# Nanobody edits at the interface with a CdiI immunity protein

The target was a CdiI immunity protein domain-containing protein from Clostridia.

Target sequence: MDNKHLIKGYDIFVNGEWDLSPFEHLYELACRDVIQEHINDFNETEKEEIKKLDRILIERAPLFYKALKGFLEAEQKNKPKSHWWWYLNEVVEGKLNPQVN

Starting nanobody, numbered sequentially along the chain: EVQLVESGGGVVQPGGSLRLSCAASGSTKSILMMYWYRQAAGIERELIATIIADDYTMYVDSVKGRFTISRDNSENTMYLQMNSLRAEDTGLYYCAAKTPEGTRLRKYWGQGTLVTVSS

All structures were computer models, and the binding outcomes were predicted from them rather than measured.

## Charged partners for CDR1 and CDR3

Trial 1 made the CDR1 edit Y35R, which was predicted to leave binding about the same. The tyrosine had only grazed target Y27, whereas the arginine packed against it and formed a salt bridge with target E24. Binder L32 and T50 each lost some packing, which may have offset the new charge pair. The starting design remained the baseline, the best design so far.

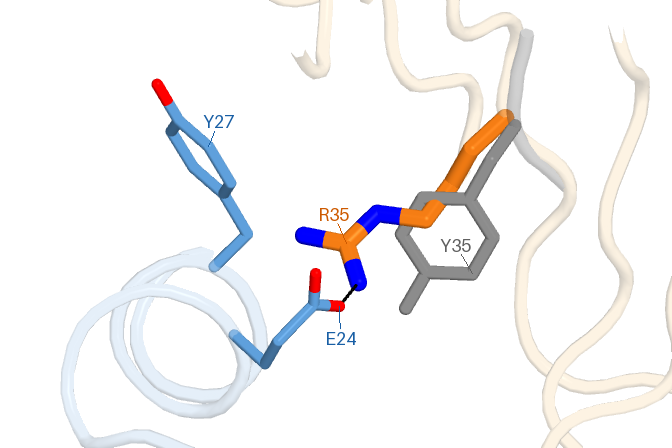
The Y35R edit, with the old side chain in gray, the new one in orange, and target E24 and Y27 in blue. In every panel, a dashed line is a polar contact in that particular model; the discussion ignores those that don't recur across predictions.

In trial 2, R104V in CDR3 had no clear effect on expected affinity and was not kept. Valine gave up the arginine's salt bridges to target E17 and D19 and merely brushed target I12. Those bridges apparently added little, as often happens when water competes for charged groups.

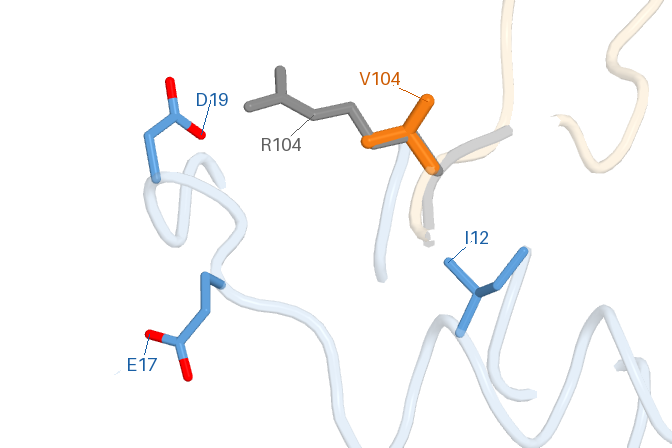
The R104V edit beside target I12, E17 and D19.

## Position 32 in CDR1

Trial 3, L32S, was predicted to weaken binding greatly. The leucine had rested against target H5, L6 and C31, a partly nonpolar patch that a small, polar serine would probably cover poorly. The variant could not be placed reliably on the target, so its contacts were unknown.

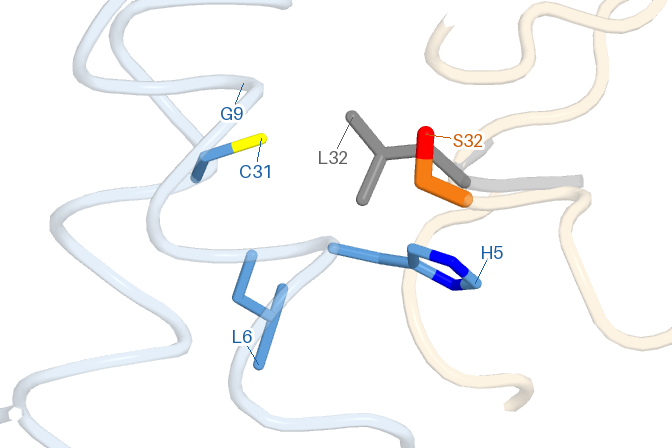
The L32S edit with target H5, L6, G9 and C31.

L32A, in trial 4, was also predicted to bind far worse and gave no dependable model of the complex. Alanine is nonpolar but short, which suggested that this patch needed bulk as well as hydrophobic character. The baseline kept L32.

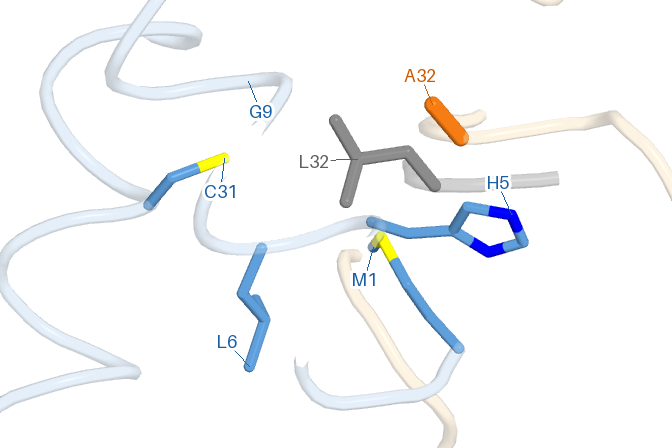
The L32A edit with target M1, H5, L6 and C31.

## Position 105 in CDR3

Trial 5 introduced L105W, which was expected to enhance affinity. Tryptophan preserved the leucine's packing against target I12 and E28, reached target G9 and added a hydrogen bond to E28. Glycine leaves room on a helix surface, and the broad indole ring plausibly used that space while offering a hydrogen bond donor that leucine lacks. Although binder L32 lost contact with target C31, and binder R104 lost its bridge to target E17, this variant became the baseline.

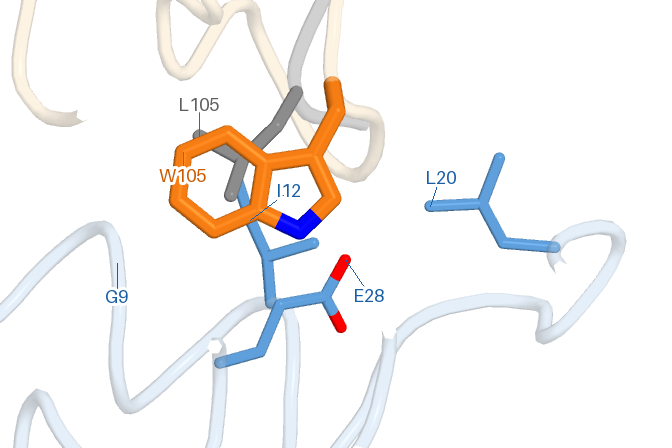
The L105W edit among target G9, I12, L20 and E28.

## The CDR2 and CDR3 surfaces

Trial 6 combined T50E and Y56N in CDR2 and was predicted to bind worse. Binder Y56 had lain across target A30, D33, V34 and E37 and hydrogen-bonded to D33 and K79; the shorter asparagine retained only the V34 contact. Binder E50 met target Y27 much as threonine had. Losing the tyrosine seemed the likelier cause, but the edits were not tested separately, and neither was kept.

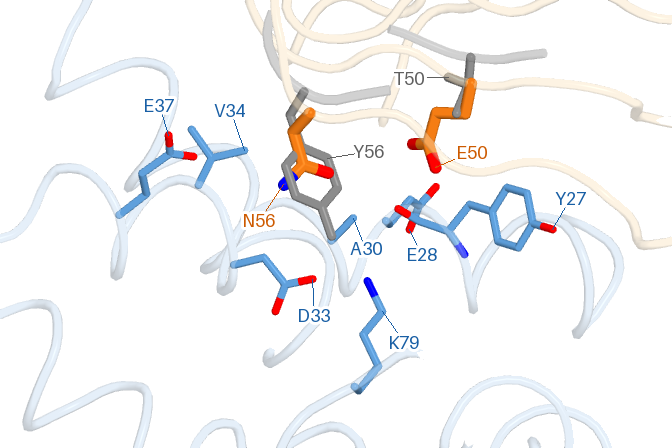
The T50E and Y56N edits with target Y27, D33, V34, E37 and K79.

Trial 7 paired P100Y with W105K in CDR3, and a large reduction in affinity was expected. In the baseline, the proline had touched target K8 and the tryptophan had covered target G9, I12 and E28. No reliable binding arrangement emerged for the variant. Removing the indole or loosening the loop by replacing proline could each have contributed, and both edits were dropped.

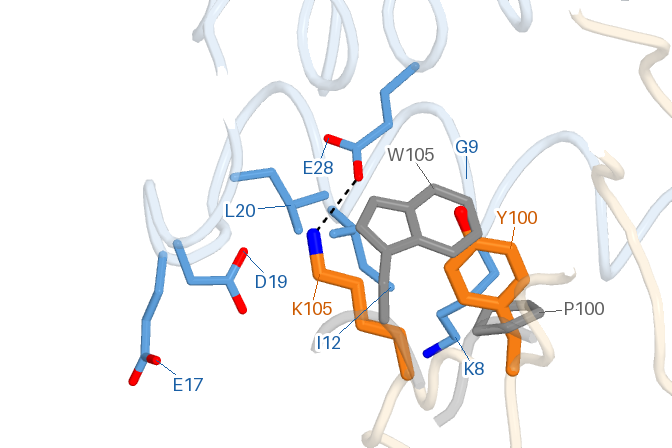
The P100Y and W105K edits with target K8, G9, I12 and E28.

## CDR1 and the middle of CDR3

In trial 8, K29D and M33I in CDR1 were together predicted to strengthen binding. Their own contacts did not explain why: binder position 29 still only skimmed target H5, and position 33 still packed against target E28. Elsewhere, binder I52 gained contact with target C31, while binder L32 lost target H5. The charge reversal or the stiffer, branched isoleucine may have adjusted the fit, but neither could be credited alone. Both entered the baseline.

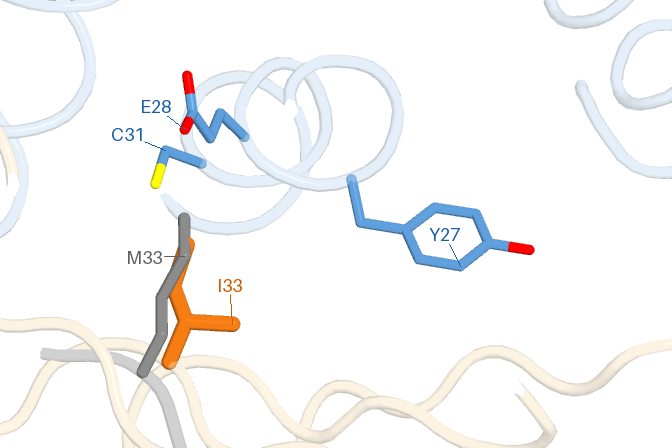
The M33I edit near target Y27, E28 and C31.

Trial 9, G102S in CDR3, left predicted binding essentially unchanged. Glycine had made only glancing contact with target K8 and I12, while serine formed a backbone hydrogen bond to K8. Glycine had made such a bond in the starting design, so the added side chain probably offered little. G102 stayed.

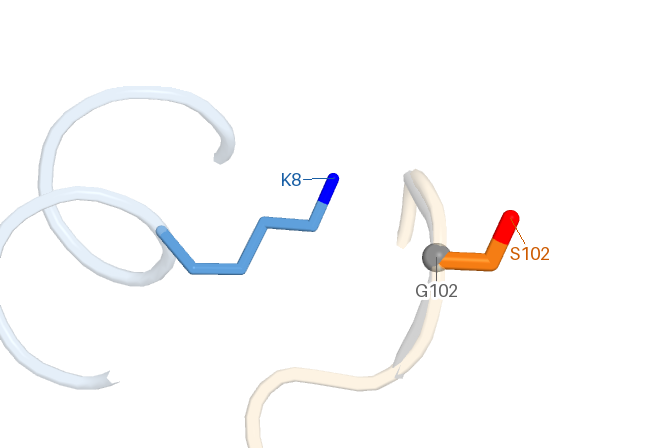
The G102S edit next to target K8.

With L32I in trial 10, the nanobody was predicted to bind about as well as the baseline. Leucine had contacted target M1, L6 and C31; isoleucine contacted target H5 and L6, and binder W105 picked up the C31 contact. Unlike serine and alanine, isoleucine preserved the nonpolar bulk, which likely explained the tolerance. The baseline did not change.

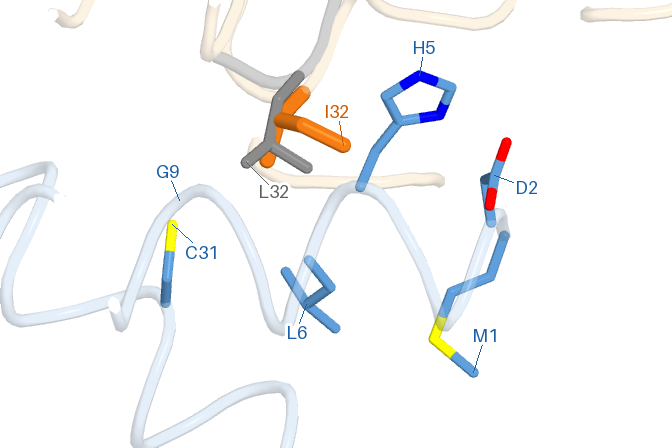
The L32I edit with target M1, H5, L6 and C31.

## Packing across the CDR loops

Trial 11 made W105L and R106L, a pair expected to reduce affinity sharply. Binder L105 still touched target I12 and E28 but lacked the tryptophan's G9 contact and hydrogen bond. Binder position 106 had no stable target contact before or after. Trial 5 suggested that the return to leucine explained some of the drop, though R106L could have added an indirect cost. Neither edit was retained.

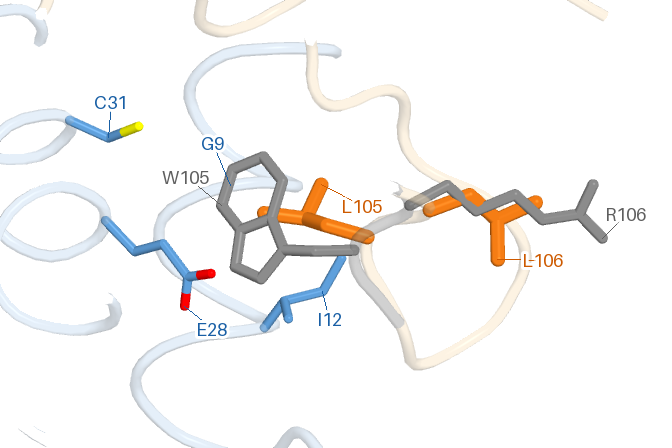
The W105L and R106L edits with target G9, I12, E28 and C31.

D29R and L32S, in trial 12, were predicted to weaken binding severely and were set aside. Binder position 29 remained at the fringe of target H5. The serine only brushed target M1 and H5, giving up the leucine's packing against M1, L6 and C31. Because L32S alone had been very costly in trial 3, it probably dominated here too.

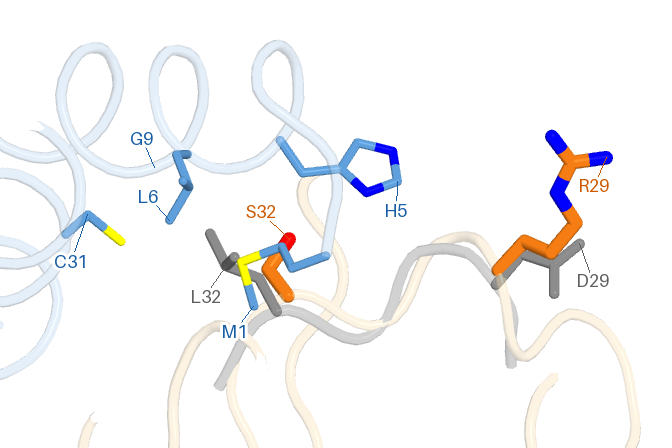
The D29R and L32S edits with target M1, H5, L6 and C31.

Trial 13 brought A53Y and Y56R into CDR2, and the variant was predicted to bind much worse. Binder Y53 extended the alanine's contact with target M1 to L6 and V34 and hydrogen-bonded to the M1 backbone. Binder R56 traded the tyrosine's packing and hydrogen bonds for a salt bridge to target E37, placing its positive charge near that of target K79. Binder D54 also approached the like-charged target E37, and binder I52 and M58 lost some packing. Repulsion and lost packing plausibly outweighed the gains, and the baseline stood.

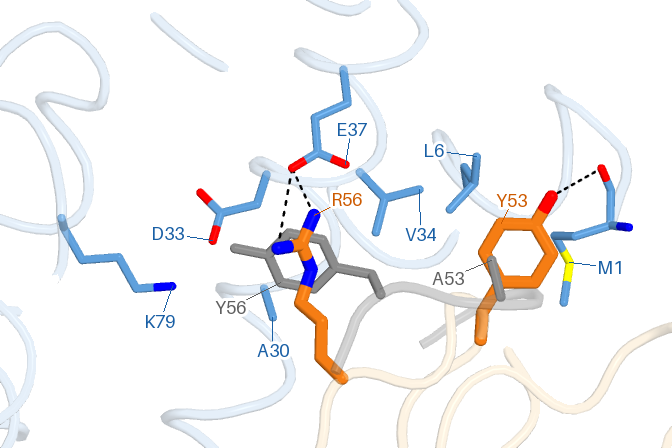
The A53Y and Y56R edits with target M1, D33, V34, E37 and K79.

## CDR3 around target E28

For trial 14, P100F with W105K, expected affinity fell steeply, and the pair was discarded. The proline had packed against target H5 and K8, but the variant's position on the target was too uncertain to assign contacts. As in trial 7, a flexible, charged lysine may have been a poor substitute for the indole, although both trials also removed the proline.

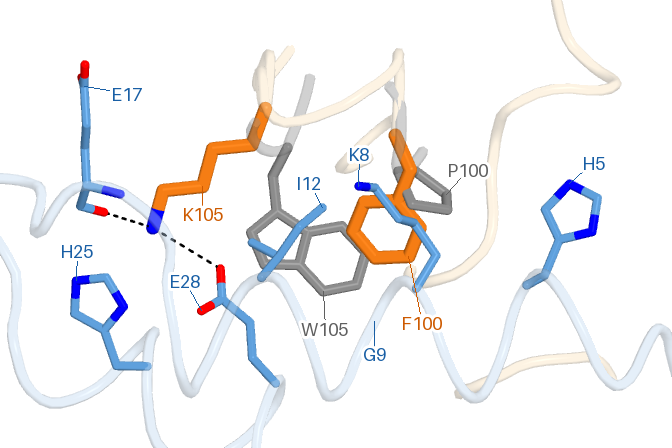
The P100F and W105K edits with target H5, K8, G9, I12 and E28.

Trial 15 joined T103N to W105L and was predicted to bind far worse. Where threonine had grazed target I12, asparagine packed against target G16 and formed a backbone-to-backbone hydrogen bond with target E17. The leucine again lost the contact with target G9 and the hydrogen bond to target E28, while binder L32, I33 and Y56 also shed packing. This was consistent with a preference for tryptophan, but left the effect of T103N unresolved. Neither edit was carried forward.

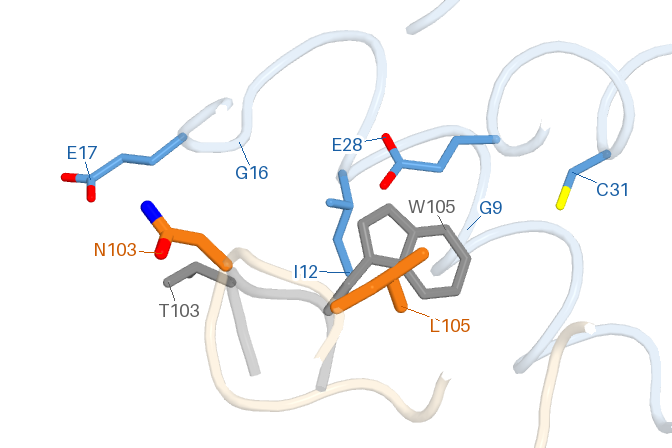
The T103N and W105L edits with target G9, I12, G16, E17 and E28.

In trial 16, K98Y was expected to reduce affinity greatly. The lysine had formed a salt bridge with target E28 and a hydrogen bond to the backbone of target E24. Tyrosine hydrogen-bonded to E24 but could not replace the charge pair, and binder I33 lost its contact with E28. This acidic patch appeared to favor a positive side chain, and K98 stayed.

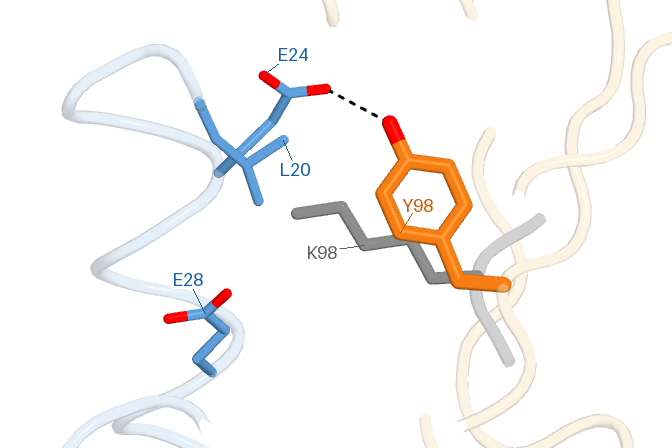
The K98Y edit with target L20, E24 and E28.

## The whole interface

The best design came from trial 8 and carried K29D, M33I and L105W. It was predicted to bind far better than the start, with moderate confidence in the modeled interface.

Final sequence: EVQLVESGGGVVQPGGSLRLSCAASGSTDSILIMYWYRQAAGIERELIATIIADDYTMYVDSVKGRFTISRDNSENTMYLQMNSLRAEDTGLYYCAAKTPEGTRWRKYWGQGTLVTVSS

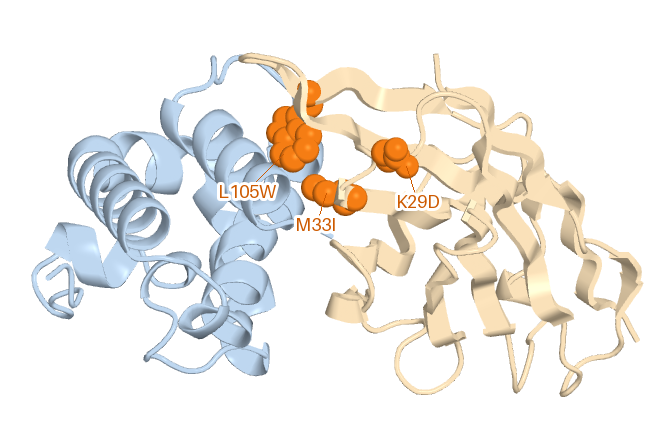
The final complex, with the target in pale blue, the binder in pale orange and the side chains that differ from the start as orange spheres.

The predictions favored a bulky aliphatic side chain, leucine or isoleucine, at binder position 32 beside target L6. They also favored tryptophan at 105 across target G9, I12 and E28, and a positive lysine at 98 by target E24 and E28. Paired edits gave less direct support for tyrosine at binder position 56, proline at 100, and D29 together with I33.

The models argued against shrinking binder position 32, replacing W105 or removing the charge at 98, and more tentatively against placing a positive charge near target K79. Salt bridges gained at binder position 35 or lost at 104 made little predicted difference. Overall, the predictions favored broad nonpolar and aromatic packing on this target's helices, supported by well-placed polar contacts around its E28.